# Fitting an antibody Fv to a bacterial PadR-family regulator

A protein surface crowded with charges is an awkward thing to bind. Lysines and glutamates are comfortable in water, and a partner that covers them must replace that water with suitable polar groups while finding enough nonpolar surface to grip. The site on this target, a bacterial DNA-binding transcriptional regulator of the PadR family, posed that problem across strands, helices and loops.

Target sequence: MENKILRKLFLGFIHIHILYHADKEGIYGSWMLEELKGHGYDISAGTLYPILHQMEKDGLLYKKEIKVEGHIRKYYGATGQGVEVMKEARVKAYELFKEIK

Starting antibody Fv: VH: QVQLVESGGGVVQPGRSLRLSCAASGFTFRRTFMHWVRQAPGKGLEWVAVIGPGGNLISYIESVKGRFTISRDNSKNTLYLQMNSLRVEDTAVYYCALEMFVSDYRTYNWGQGTLVTVSS VL: DVVMTQSPLSLAVTLGQPASISCRSTQSLESSYLSDYVNWFQQRPGQSPRRLIYKASNRDSGVPDRFSGSESGTDFTLKISRVEAEDVGLYYCMQTYFIPSTFGQGTKVEIK

In silico complex, binder last:
């Protein structure tokens, strides 16, 4: 049985990973799923894309739509507010790491 | 201060190539969408191409696909447009433009432009 | 592609009188998304474009308060409350939410 507290924590970490990559290079296509799996998160498209949508509605990401070979694809970048949230989260993560190590 | 300086324009014959450069300073270049916009003499503004912050998300207007290549070097804060197989209708002033989406400062800024003349 | 249609394409205005330029998008998405990416530019004769309005209604730094922008659905409006001689030039709306990005055709403002 999956531990509920770890699941909540890992979803929180995923949000920070999203902000980082959205700020660094933007989130376009399915590569974000592969990136998260590379960090050991087992996340589906059905979980990731609703998170991106909600973060955009919360003002942490901005969205553009790009036409590629007749298809509309979504791009997410970090807003200024998203970058500030990521910086605050980085401070808290560092404080936590220092305390529990 | 935001600065965009285009270079590389000139007079060339149809079928030849030119490479435009845009040197950028005064902002976080890697966080921007960079655009090329052109204006033929006496005509309106026409968007040409875009490249996303990571060098991905490249798109062109149909009339330049296969002939023009947009690229960026984030380590040098420079945007490029490689223009191959130039045609008379590509004659225009080419503007470098940045688009940045931040809470405190929102910008869509233009360079001074560089003239490309394609004539026989 | 999203088309931005400006009206009128040419406008002759008496000094001190108001001017109004409209821009309509063919894409009927939620207006809050589109309007966040709508800009108005001014291009004076012989100059590069400069931004007047961003996010459909926000004046850029240094833009006189006689310029204002508004939106209603997919319709966007630029107003000049009292036209001055320095306002002569071309005016463009632009959207950057959808890629390819698109400009309106431009509106030429002249003093009659």

All structures and all gains or losses in binding were computed, and none was checked by experiment. Numbering runs sequentially along each chain, without an antibody numbering scheme. Binder residues are marked VH or VL, and all others belong to the target. Each trial was compared with the parent sequence, the best design up to that point.

## Trial 1: VL Y97->G

VL Y97->G was predicted to be harmful. This CDR-L3 tyrosine had lain along target K63, K64 and E65, hydrogen bonding to E65 through both backbone and side chain. Glycine held no lasting contact, not even the backbone bond it could in principle make. The ring probably helped hold the loop against the strand.

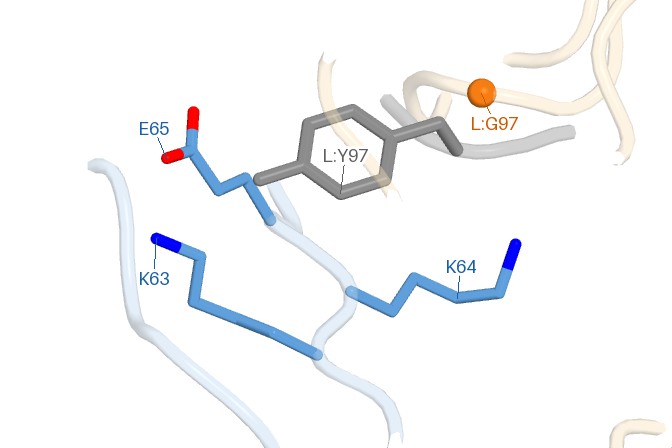
VL Y97->G beside target K63, K64 and E65, with the old side chain in gray, the new in orange and the target in blue. The close-ups each come from a single predicted structure, whose polar contacts are dashed; only those that persist from model to model count as bonds in the text.

## Trial 2: VH R30->Q

The swap VH R30->Q was predicted to be harmless, though no improvement, and was not kept. The CDR-H1 arginine had formed a salt bridge with target D23, whereas glutamine found no stable partner. The bridge may have been dispensable because neighboring VH R31 also paired with D23.

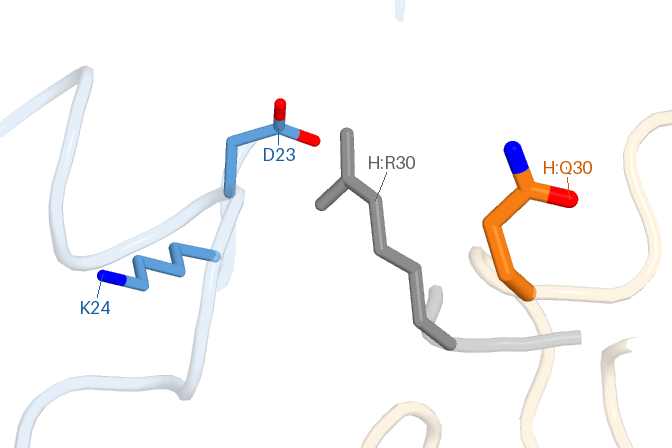
VH R30->Q with target D23 and K24.

## Trial 3: VL Y97->R

With VL Y97->R, the Fv was predicted to bind more weakly. Arginine made a salt bridge with target E65 but brought its positive charge near K63. The tyrosine's packing and hydrogen bonds disappeared, as did the bond from VL Y37 to the K63 backbone. An ion pair was apparently poor compensation for a ring fitted along the strand.

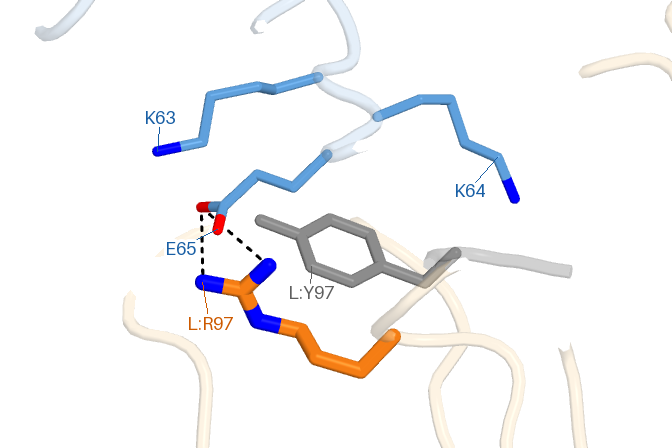
VL Y97->R with target K63, K64 and E65.

## Trial 4: VH V102->Y

VH V102->Y was predicted to be helpful and entered the parent sequence. In CDR-H3, valine had only grazed target G80. Tyrosine rested against G80, Q81 and E84 and hydrogen bonded to E84, while VH S103 engaged Q81 and VH N56 bonded to the E25 backbone. VH L57 lost touch with Y28. A longer side chain with a polar tip seemed to suit this polar helix.

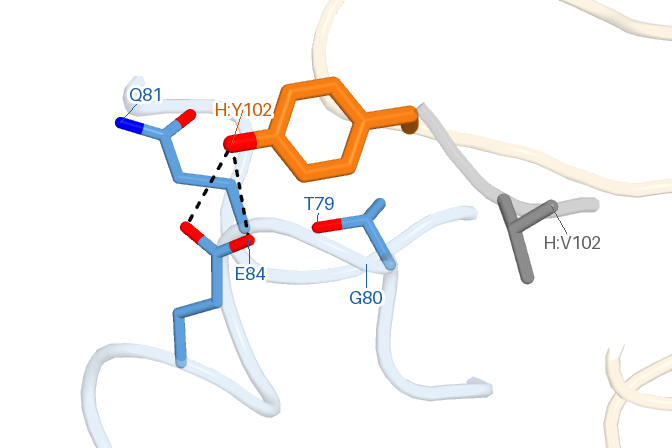
VH V102->Y with target T79, G80, Q81 and E84.

## Trial 5: VH G54->A

A design carrying VH G54->A was predicted to bind more tightly and became the parent sequence. The CDR-H2 glycine had only brushed target K24 and E25. Alanine settled against E25, and VH L57 regained Y28. The methyl group may have filled a small gap or steadied the loop.

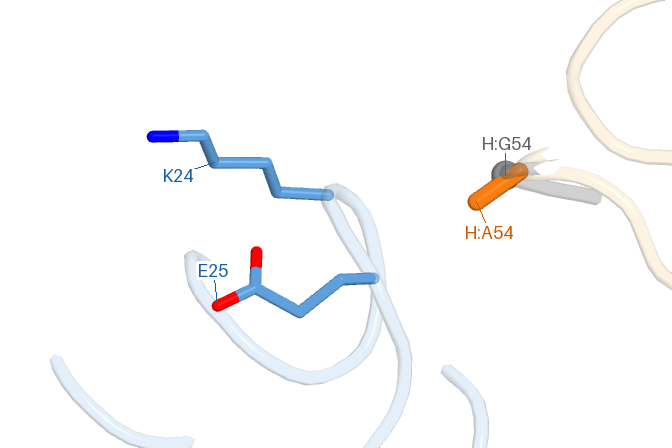
VH G54->A with target K24 and E25.

## Trial 6: VL I99->R

VL I99->R was predicted to be very harmful. The CDR-L3 isoleucine had pressed against target K64 and I66 while its backbone paired with those of E65 and K67. The variant could not be placed reliably on the target, so its contacts were unknown. Plausibly, a long cation fitted badly at a hydrophobic spot flanked by lysines.

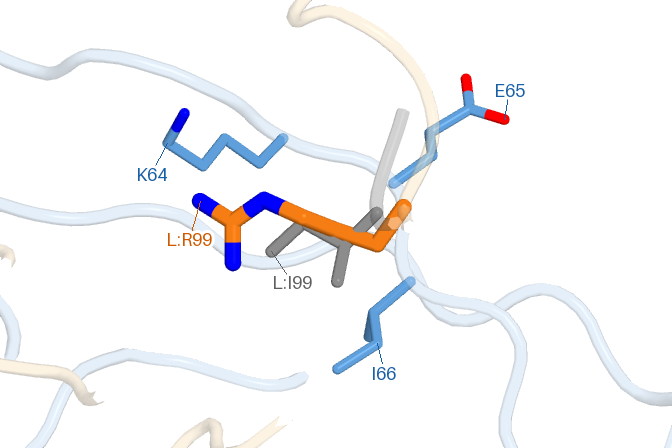
VL I99->R, with the variant laid onto the earlier design's pose beside target K64, E65 and I66.

## Trial 7: VH R31->Y

Weaker binding was predicted for VH R31->Y. The CDR-H1 arginine had touched target V83 and formed a salt bridge with D23, although it lay near the like charge of K87. Tyrosine kept only V83, while VH F33 lost Y75 and VH L57 lost Y28. The pairing with D23 was probably worth more than relief from the repulsion.

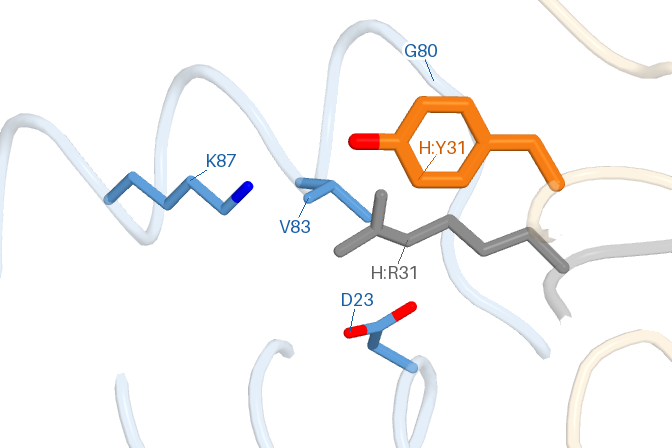
VH R31->Y with target D23, G80, V83 and K87.

## Trial 8: VH L57->F

For VH L57->F, the prediction was much weaker binding. Leucine and phenylalanine at this CDR-H2 position both met target Y28, I66 and Y75, and little changed elsewhere beyond VH S103 losing its packing against Q81. The contacts did not explain so large a penalty, though the rigid ring may have been too bulky.

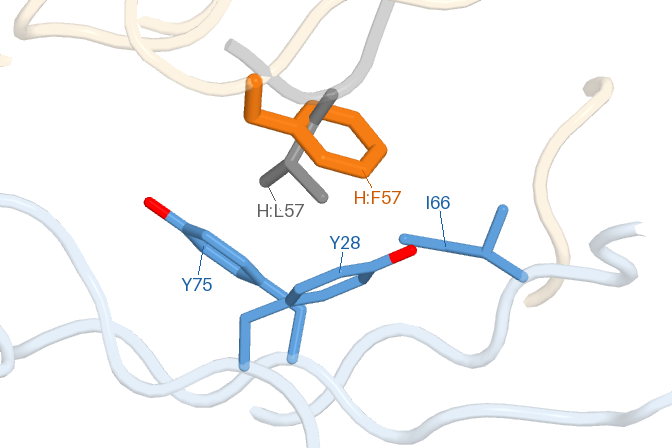
VH L57->F with target Y28, I66 and Y75.

## Trial 9: VH F101->Y

Adding a hydroxyl through VH F101->Y was predicted to be harmful. The CDR-H3 phenylalanine had lain against target Y62, K64 and T79, with a backbone hydrogen bond to G80. Tyrosine kept Y62 and K64 and gained a hydrogen bond to K64, but let go of T79 and G80. Accommodating the hydroxyl may have pulled the residue from its seat.

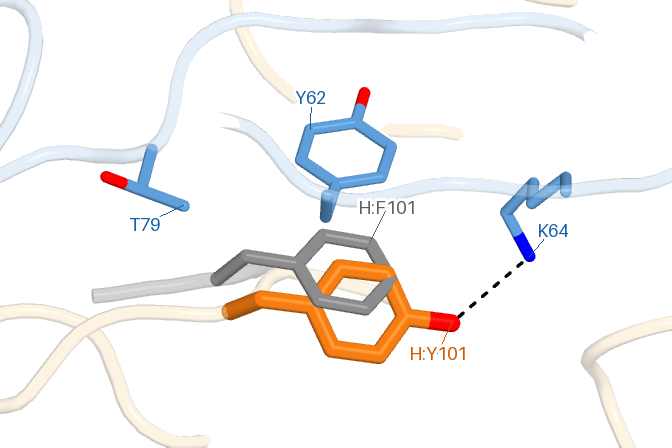
VH F101->Y with target Y62, K64 and T79.

## Trial 10: VL Y37->L

The VL Y37->L variant was predicted to bind far more weakly. In CDR-L1, tyrosine had hydrogen bonded to the backbone of target K63. Leucine, shorter and nonpolar, made no persistent contact, and nearby VL Y33 came away from H53, E56 and K63. The tyrosine may have anchored this part of the loop.

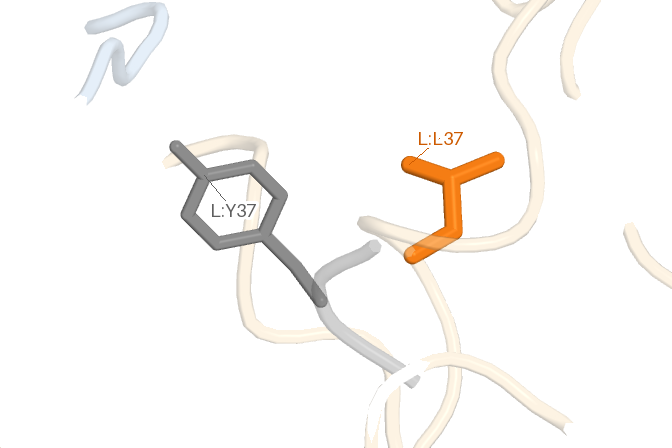
VL Y37->L, with the old binder laid onto the new pose and no target residue near enough to draw.

## Trial 11: VH E99->Q

Neutralizing a CDR-H3 charge with VH E99->Q was predicted to be strongly harmful. Glutamate had formed a salt bridge with target K64, which glutamine scarcely reached. The hydrogen bonds from VH F101 to G80 and VH S103 to Q81 also vanished. Since the side chains are similar in size, the charge was the likely requirement, compensating a lysine surrounded by binder rings.

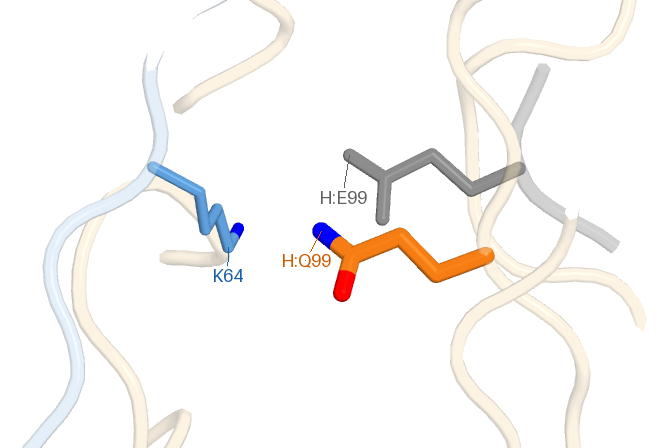
VH E99->Q with target K64.

## Trial 12: VL T96->V

VL T96->V was likewise predicted to bind much more weakly. Both residues at this CDR-L3 position hydrogen bonded to target K64 through their backbone, so the direct contact offered no explanation. However, VL Y33 and VL Y37 both lost K63, while VL Y33 picked up K57 and VL L34 picked up G59. The threonine hydroxyl may have helped organize the VL loops.

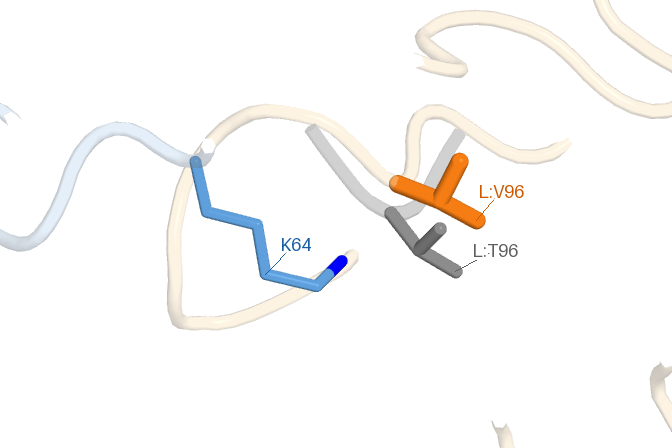
VL T96->V with target K64.

## Trial 13: VL Y97->T

A large loss of binding was predicted for VL Y97->T. Where tyrosine had covered target K63 through E65, threonine made only glancing contact with E65, and VL Y37 lost its bond to K63. Like glycine and arginine, threonine presumably lacked the broad face needed here, though the contacts did not show why it fared worse than glycine.

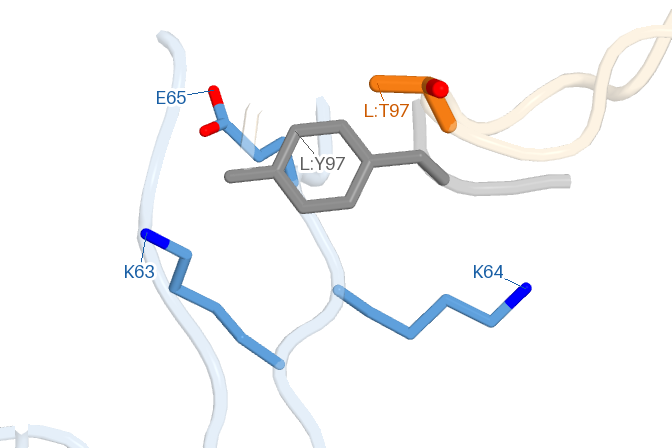
VL Y97->T with target K63, K64 and E65.

## Trial 14: VL I99->L

Exchanging isomers through VL I99->L was predicted to be harmful. Leucine preserved the packing against target K64 and I66 and the backbone bond to E65, but lost the backbone bond to K67. Isoleucine branches at its beta carbon, which favors an extended backbone. Neither leucine nor arginine does, which may partly explain both results.

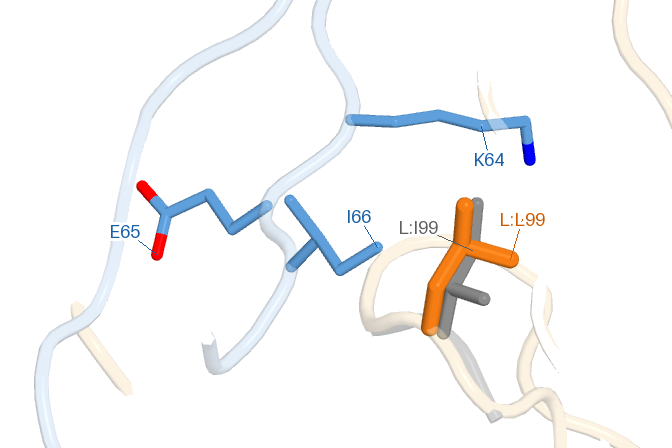
VL I99->L with target K64, E65 and I66.

## Trial 15: VL Y37->F

Removing a hydroxyl through VL Y37->F was predicted to be severely harmful. Phenylalanine leaned against target K64 but could not make tyrosine's hydrogen bond to the K63 backbone. Together with the leucine result, this suggested that the hydroxyl was essential to the fit and that a ring alone was insufficient.

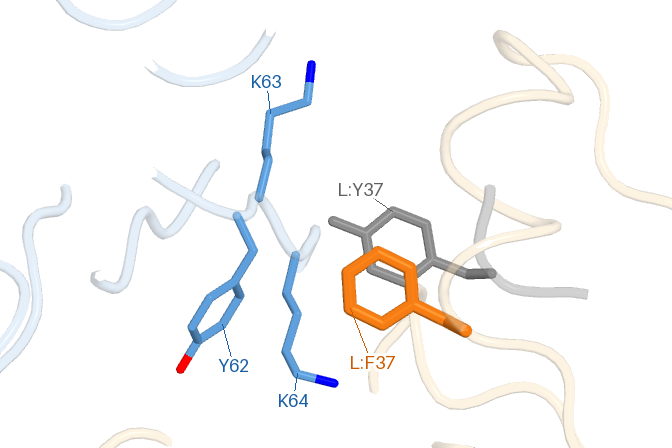
VL Y37->F with target Y62, K63 and K64.

## Trial 16: VH G52->T

With VH G52->T, the Fv was predicted to bind more tightly, and the swap joined the parent sequence. Glycine had made no lasting contact from CDR-H2, whereas threonine sat against target Y75. Around it, VH N56 gained a hydrogen bond to Y28, VH L57 reached R73, and VH S59 bonded to the K67 backbone. A compact side chain probably filled unused space and seated the loop better.

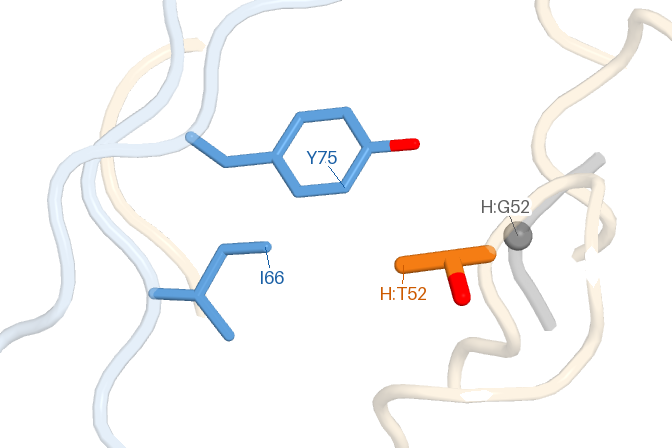
VH G52->T with target I66 and Y75.

## What this target wants from a binder

The best design combined VH G52->T + G54->A + V102->Y. It was predicted to bind far more tightly than the starting Fv, and its interface was modelled with confidence.

Final sequence: VH: QVQLVESGGGVVQPGRSLRLSCAASGFTFRRTFMHWVRQAPGKGLEWVAVITPAGNLISYIESVKGRFTISRDNSKNTLYLQMNSLRVEDTAVYYCALEMFYSDYRTYNWGQGTLVTVSS VL: DVVMTQSPLSLAVTLGQPASISCRSTQSLESSYLSDYVNWFQQRPGQSPRRLIYKASNRDSGVPDRFSGSESGTDFTLKISRVEAEDVGLYYCMQTYFIPSTFGQGTKVEIK

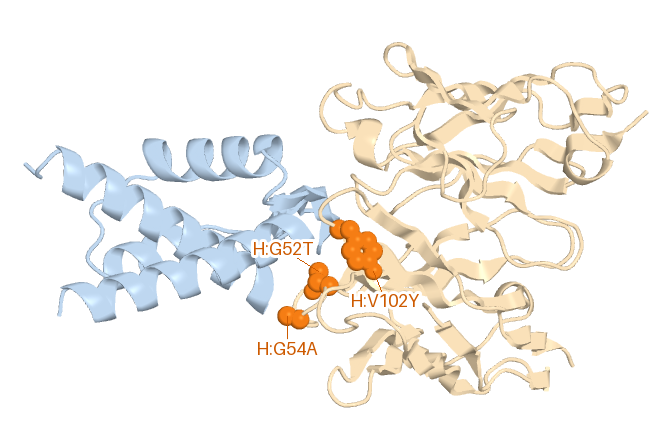
The final complex, with the target in pale blue, the binder in pale orange and the side chains changed from the start as orange spheres.

The predictions favored a close fit to the target strand from Y62 to K67. That called for tyrosine's broad ring at VL 97, beta-branched isoleucine at VL 99, a tyrosine hydroxyl at VL 37 for the K63 backbone, and threonine at VL 96. From the other chain, they favored an acid at VH 99 for target K64, phenylalanine at VH 101 against Y62, and leucine at VH 57 against Y28 and Y75. Arginine was preferred at VH 31 for target D23, while the one at VH 30 was replaceable.

Predicted gains came from enlarging residues that had made little contact: threonine at VH 52, alanine at VH 54 and tyrosine at VH 102. That tyrosine's contacts with the target helix did not persist in the final model, so their role remained uncertain.

The predictions argued against placing arginine in CDR-L3 beside the target's lysines, and against assuming that similar residues were interchangeable. In the established core, a hydroxyl added or removed, a charge neutralized or a branch moved was enough to weaken computed binding.